Mutating a nanobody against acyl-[acyl-carrier-protein]--UDP-N-acetylglucosamine O-acyltransferase

Target sequence, from the Enterobacterales enzyme and possibly only one domain of it: MIDPTATIHPSSVIEEGAIIGARVHIGPFCFIGANVEIGEGTVLKSHVVVNGHTRIGKDNQIYQFASIGEVNQDLKICR

Starting nanobody (VHH): EVQLLESGGGLVQPGGSLRLSCAASGRNFIIIAMGWFRQAPGKGREFVATIKWSSGSTYYGDSVKGRFTISRDNSKNTAYLQMNSLRAEDTAVYYCAALVRLLIGDSPGPVEIYWGQGTQVTVSS

Co-folded model of the target and the binder:
Amino acid sequence: MIDPTATIHPSSVIEEGAIIGARVHIGPFCFIGANVEIGEGTVLKSHVVVNGHTRIGKDNQIYQFASIGEVNQDLKICR
Amino acid sequence: EVQLLESGGGLVQPGGSLRLSCAASGRNFIIIAMGWFRQAPGKGREFVATIKWSSGSTYYGDSVKGRFTISRDNSKNTAYLQMNSLRAEDTAVYYCAALVRLLIGDSPGPVEIYWGQGTQVTVSS
Repeated sequence: MIDPTATIHPSSVIEEGAIIGARVHIGPFCFIGANVEIGEGTVLKSHVVVNGHTRIGKDNQIYQFASIGEVNQDLKICR
Repeated sequence: EVQLLESGGGLVQPGGSLRLSCAASGRNFIIIAMGWFRQAPGKGREFVATIKWSSGSTYYGDSVKGRFTISRDNSKNTAYLQMNSLRAEDTAVYYCAALVRLLIGDSPGPVEIYWGQGTQVTVSS
């Protein structure tokens, strides 16, 4: 389910089953797996990969080259 | 393990053309998408172009739309970037990127991004 206020670059791949919160921004060449939840206001800059059963909290900034796996990640991820 | 083998690049005059190639080699993977980013001195990596592997859908950065064309040859696991009407601001190191699903036996594994080592493109008179 993708909130209609989310902005997702068309080059990115969002697997069916992913949950994308309100005002999420996903930059180019990202991958979001089927069991991923992204909290509102979170920004994925570019070429970010999120695999596994992963929950990213709200208002995070996830920078280029990040690879996030099978963990619950309510914490901010910065580079 | 997947490796990206890049070729092309070089020195060209403004208005000229270059063609970049990027071949994915290895075993036990499925290509989801391939593309190029570029990095000029003192700047971060800028999205250039991508092609989704199964559909063939293409997407371009605003600065190259209409001048660059990305294509693929599925039989060779290779993407091509045709760069036409080159300008001085296109000077950068061009990095091939591949979004790949790794296979573990017969089962789908994680998705990862692989990067080439980069190819210098210089547009100068």

The site is a set of target loops, where Val13, Phe29, Phe31 and Val49 form a hydrophobic patch covered mainly by the binder's CDR3. The target's Pro10 and Ser11 meet CDR2, its Glu15 and Asn51 offer polar contacts to CDR3, and its His9, Pro28, His47 and Phe65 lie against the framework. Numbering is sequential along each chain and follows no antibody scheme. All structures and effects on binding described here are computed, and however reasonable they look, none has been measured.

The first mutant, Y59R in CDR2, makes the modelled interaction much weaker than in the starting design. Tyr59 rests against the target's Pro10 and Ser11, whereas arginine reaches only Pro10. A long, charged side chain is probably a poor partner for this small, uncharged stretch of loop.

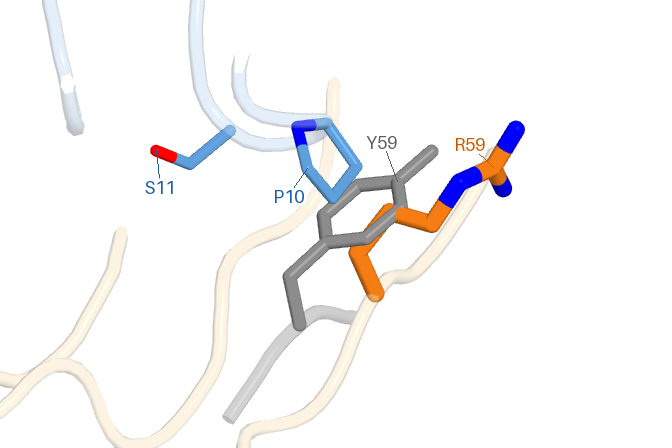
Y59R is shown beside target Pro10 and Ser11, with the old side chain gray, the new one orange and the target's residues blue. In every panel, a dashed line is a polar contact in that particular model; the text counts only contacts that most of the models share.

A97W, at the base of CDR3, is predicted to be strongly deleterious. Ala97 touches target Phe29, and tryptophan adds His47, but the neighbors are disturbed. The binder's Phe37 trades target Phe29 for Phe65, its Ile113 leaves Phe29, and its Trp115 leaves His47. The large indole seems to crowd a region that is already filled.

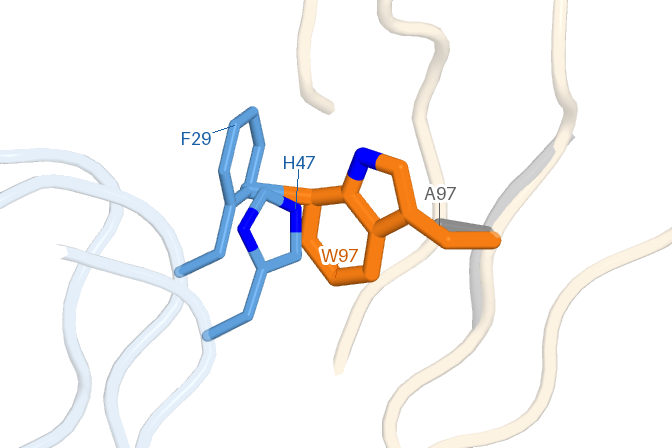
A97W is shown with target Phe29 and His47, the old binder laid onto the new pose.

With V111H in CDR3, predicted affinity is essentially unchanged. Like valine, histidine lies against target Phe31 and keeps a backbone hydrogen bond to Asn51. Elsewhere, binder Ile32 and Phe47 lose touch with target Val13 and Ser11, respectively, and binder Glu112 comes near the like-charged target Glu70. These shifts carry no evident net cost, but the mutation is not kept.

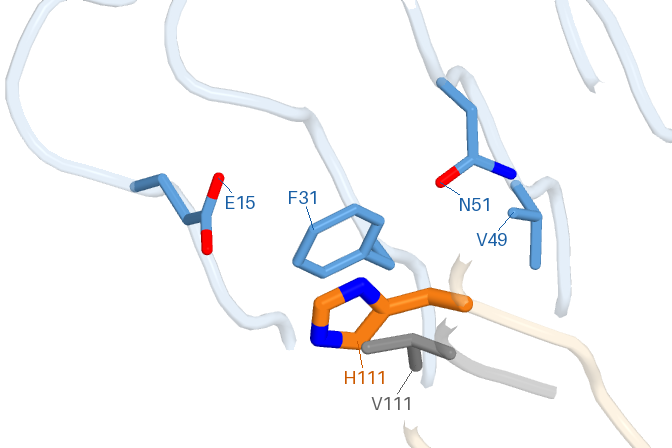
V111H is shown among target Glu15, Phe31, Val49 and Asn51.

Y59L causes the modelled interface to deteriorate. Leucine still covers target Pro10 and Ser11, while binder Lys52 slips off Ser11 and binder Pro110 picks up target Asn51. These small changes do not clearly explain the loss.

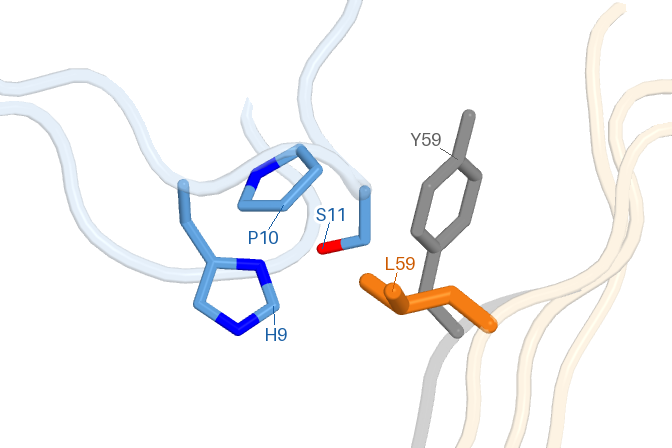
Y59L is shown next to target His9, Pro10 and Ser11.

The double mutant Y59I+A97G is predicted to be neutral. Isoleucine retains the tyrosine's contacts with target Pro10 and Ser11. Glycine, lacking alanine's methyl group, only grazes target Phe29, and binder Leu99 loses target Val13. Both mutations may be harmless, or one may offset the other. Neither is carried forward.

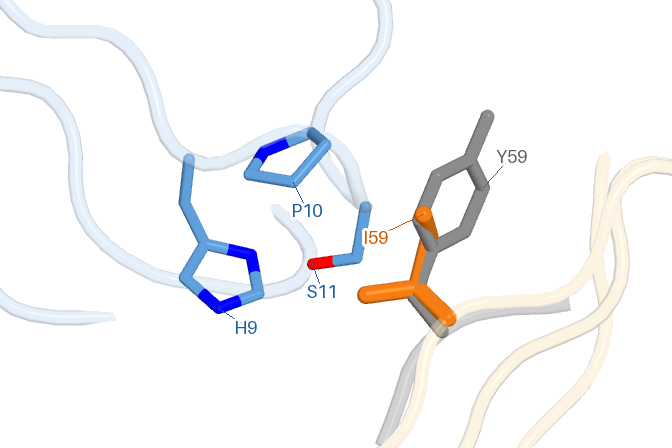
The Y59I mutation is shown with target His9, Pro10 and Ser11.

Predicted affinity decreases sharply with V111K. Lysine preserves the contact with target Phe31 and the backbone hydrogen bond to Asn51, and even adds a salt bridge to Glu15, while binder Phe47 loses target Ser11. The contacts alone do not account for so large a drop. One possibility is that removing water from a charged group beside the hydrophobic patch costs more than the bridge returns, a penalty that the mostly neutral histidine would largely escape.

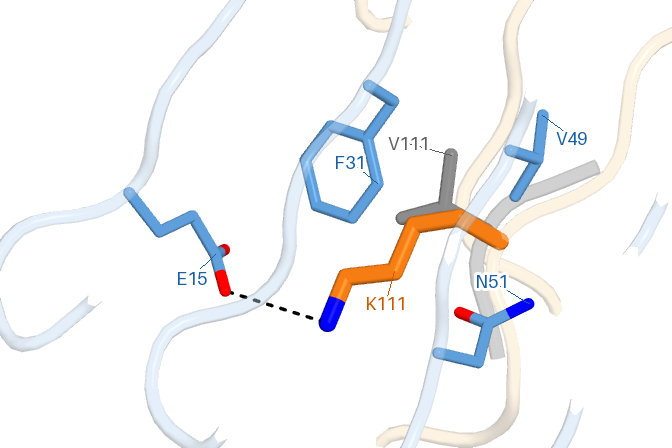
V111K is shown among target Glu15, Phe31, Val49 and Asn51.

T50Y+K52Q, both in CDR2, is predicted to be very harmful. In the running best, still the starting design, Thr50 sits against target Ser11 and Phe29, and Lys52 touches Ser11 and hydrogen-bonds to the backbone of Pro10. The mutant cannot be placed reliably on the target, so its contacts are unknown. Crowding by tyrosine or loss of the lysine's hydrogen bond could be responsible.

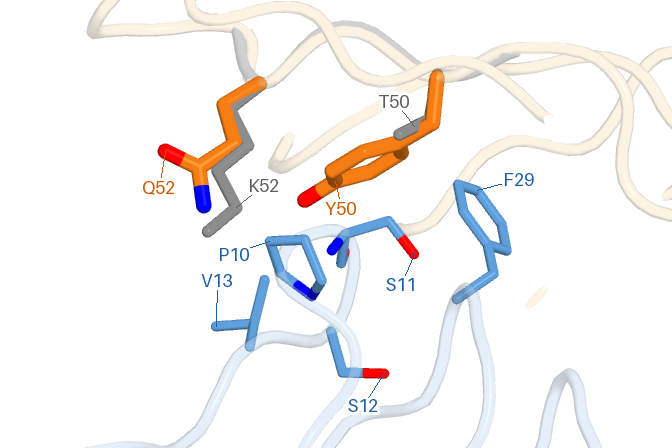
T50Y+K52Q is laid onto the earlier design's pose, with target Pro10, Ser11, Ser12, Val13 and Phe29.

With Y59V, the modelled interaction gets stronger. Valine covers target Pro10 and Ser11 with a much smaller side chain than tyrosine. Binder Lys52 loses its contact with Ser11, as it does with leucine at 59, so that change cannot explain their opposite outcomes. Shape may matter, since valine branches at the beta carbon, has few conformations and suits a beta strand. This mutant becomes the running best.

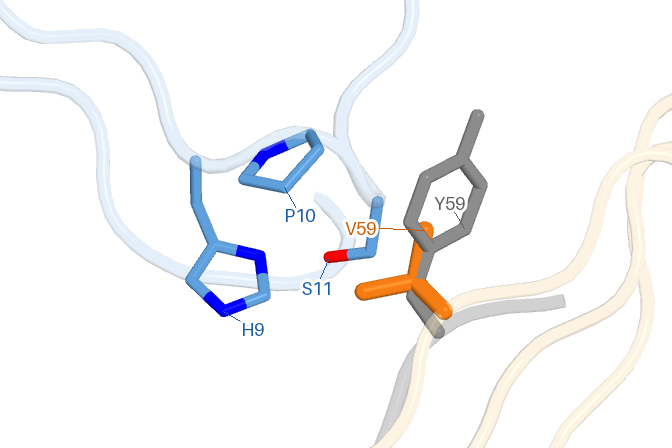
Y59V is shown next to target His9, Pro10 and Ser11.

On that background, L99D in CDR3 makes the modelled interface deteriorate severely. Leu99 spans target Val13, Phe29 and Phe31, and with aspartate no dependable binding arrangement emerges. A short carboxylate presumably both uncovers this hydrophobic patch and resists burial against it.

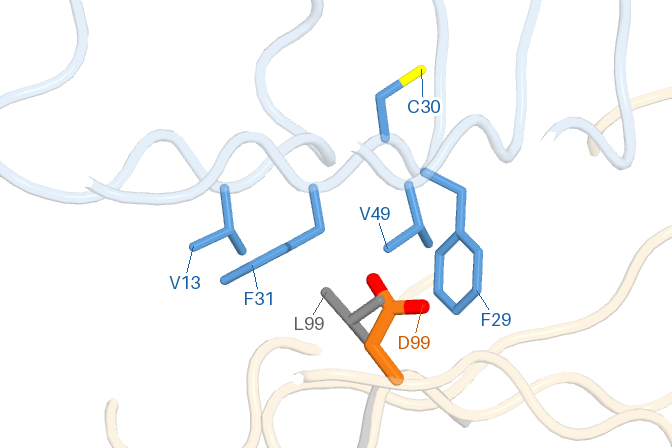
L99D is shown with target Val13, Phe29, Cys30, Phe31 and Val49.

L99M, at the same position, is predicted to be beneficial. Methionine holds on to target Val13, Phe29 and Phe31 and also reaches Cys30, while Ala33 in the binder's CDR1 now meets Phe29. The longer, flexible, nonpolar chain appears to follow the surface more closely than leucine does. The running best now carries Y59V+L99M.

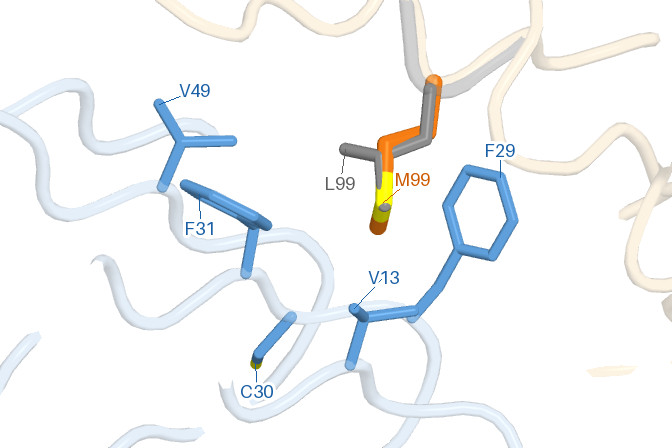
L99M is shown with target Val13, Phe29, Cys30, Phe31 and Val49.

V59I leaves the modelled interaction about as strong as before. Isoleucine touches target Pro10 and Ser11 just as valine does. Its isomer leucine does worse than even tyrosine, which suggests that beta branching matters here beyond hydrophobicity alone. Val59 stays.

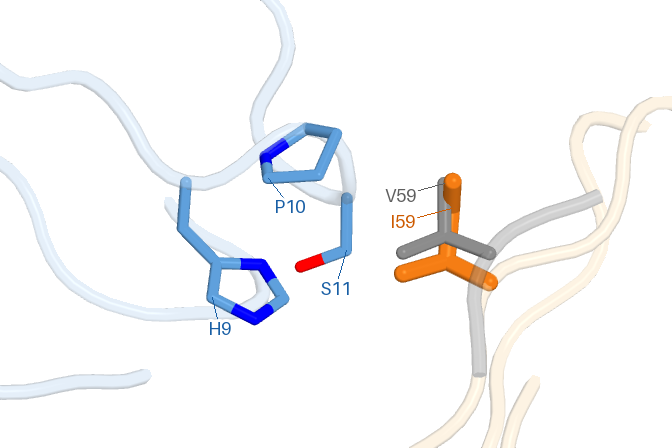
V59I is shown next to target His9, Pro10 and Ser11.

For R101V+V111I, both in CDR3, predicted affinity decreases. Arg101 forms a salt bridge with target Glu15, whereas valine there finds no lasting partner. Ile111 keeps target Phe31 and adds Val49, and its backbone hydrogen bond moves from target Asn51 to Glu70. The missing bridge is a plausible cause, though the rearrangement at 111 may contribute.

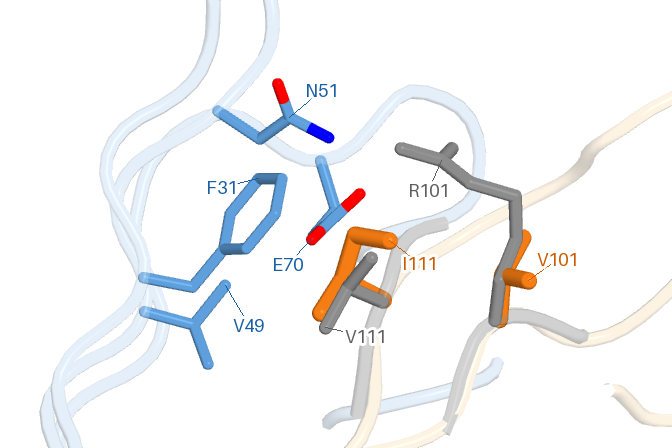
R101V+V111I is shown with target Phe31, Val49, Asn51 and Glu70, the old binder laid onto the new pose.

A33Y in CDR1 is predicted to be highly deleterious. Alanine touches only target Phe29, while tyrosine also reaches Ser11 and Val13 and hydrogen-bonds to the backbone of Pro10. Each gain is matched by a loss elsewhere in the binder: Phe47 gives up Ser11, Met99 gives up Val13, and Lys52 loses its bond to Pro10. As with tryptophan at 97, a large ring seems to displace neighbors that already fit.

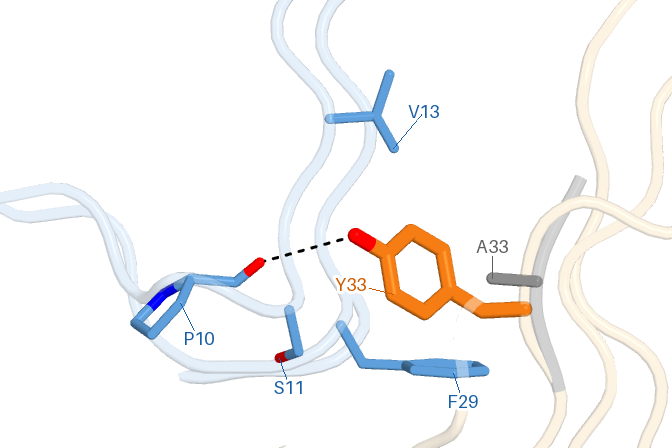
A33Y is shown among target Pro10, Ser11, Val13 and Phe29.

The modelled interaction gets far weaker with K52E+E112L, in CDR2 and CDR3. The nanobody sits differently on the target, and Glu52 touches target Phe29 and hydrogen-bonds to His47 in place of the lysine's bond to the Pro10 backbone. Glu112 only brushes target Ser67, and leucine there makes no persistent contact. Glutamate cannot donate a hydrogen bond to a backbone carbonyl as lysine can, which may explain the shift, but the two mutations are not tested apart.

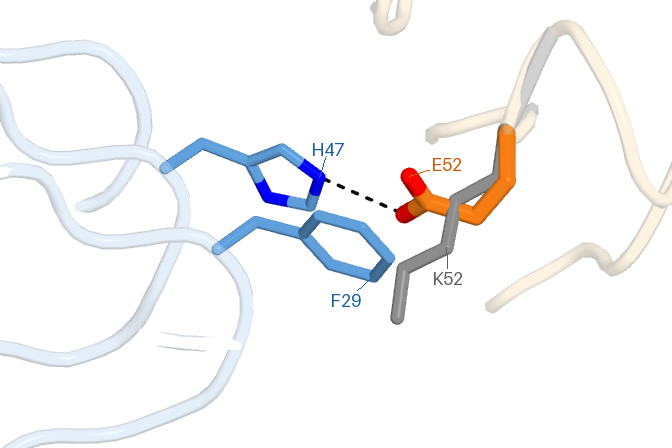
The K52E mutation is shown with target Phe29 and His47, the old binder laid onto the new pose.

V59L+R101E brings a large decrease in predicted affinity. Leucine keeps the valine's contacts with target Pro10 and Ser11, but Glu101 loses the salt bridge to target Glu15 and finds nothing in its place. The two carboxylates may repel each other. Leucine at 59 is unfavorable on its own, so both mutations probably share in the loss.

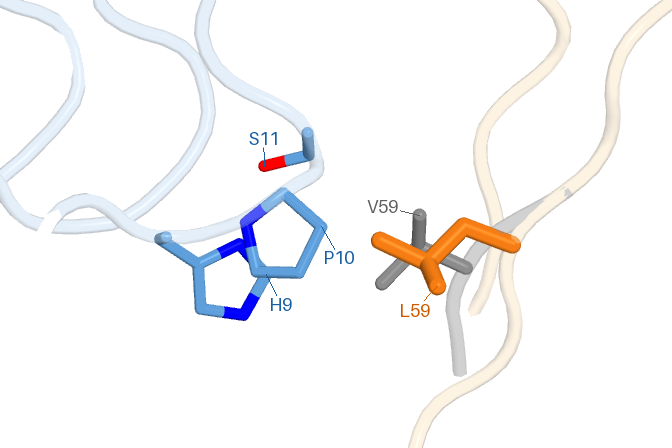
The V59L mutation is shown next to target His9, Pro10 and Ser11.

With V100A+E112R in CDR3, the modelled interface improves. Neither valine nor alanine at 100 makes sustained contact with the target. At 112, a glutamate that merely skims target Ser67 gives way to an arginine that lies along target Glu70 and forms a salt bridge with it. Matching this acidic residue with a positive charge is the likelier explanation, although an indirect effect of Ala100 on the loop cannot be excluded. Both mutations join the running best.

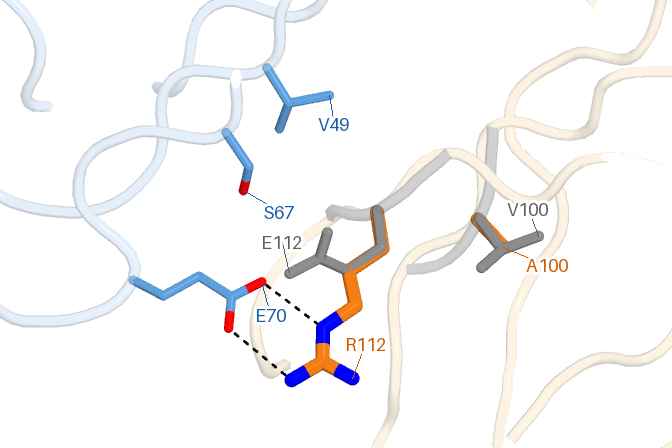
V100A+E112R is shown with target Val49, Ser67 and Glu70.

V59Y+R112E, which restores two starting residues, is predicted to be harmful. Tyrosine still covers target Pro10 and Ser11, and binder Lys52 regains Ser11. Glu112 exchanges the salt bridge with target Glu70 for a hydrogen bond to Ser67. The result agrees with a preference for valine at 59 and arginine at 112, without separating their effects.

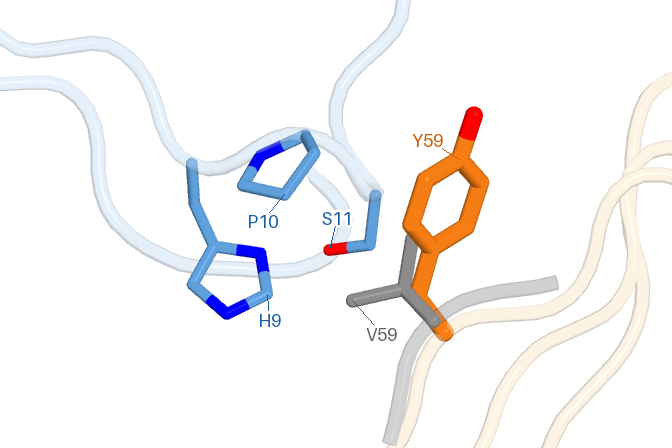
The V59Y mutation is shown next to target His9, Pro10 and Ser11.

The best design overall is Y59V+L99M+V100A+E112R, whose interface is modelled with confidence and is greatly improved over that of the starting nanobody.

Final sequence: EVQLLESGGGLVQPGGSLRLSCAASGRNFIIIAMGWFRQAPGKGREFVATIKWSSGSTVYGDSVKGRFTISRDNSKNTAYLQMNSLRAEDTAVYYCAAMARLLIGDSPGPVRIYWGQGTQVTVSS

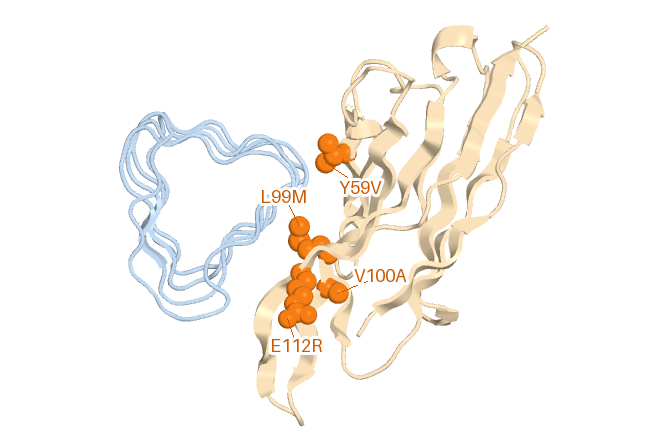
The whole final complex is shown with the target pale blue, the binder pale orange and the side chains that differ from the start as orange spheres.

The predictions favor a binder that covers the target's Val13, Phe29, Phe31 and Val49 with closely fitting nonpolar side chains. On the binder, that means methionine in preference to leucine at 99, supported by Ile113, small residues at 33 and 97, and valine or histidine at 111. Framework residues Phe37, Arg45, Phe47 and Trp115 extend the contact surface, though their importance is untested. In CDR2, facing target Pro10 and Ser11, the favored set is a beta-branched valine or isoleucine at 59, with Thr50 and the hydrogen bond donor Lys52 retained. Around the patch, arginines at binder positions 101 and 112 complement target Glu15 and Glu70, although the evidence for both comes from double mutants.

The predictions disfavor bulky aromatics at binder positions 33 and 97, aspartate at 99, lysine at 111, arginine or leucine at 59, and probably acidic residues at 52, 101 and 112. An added contact or salt bridge appears to be worthwhile only where the side chain suits its surroundings and leaves its neighbors' packing intact.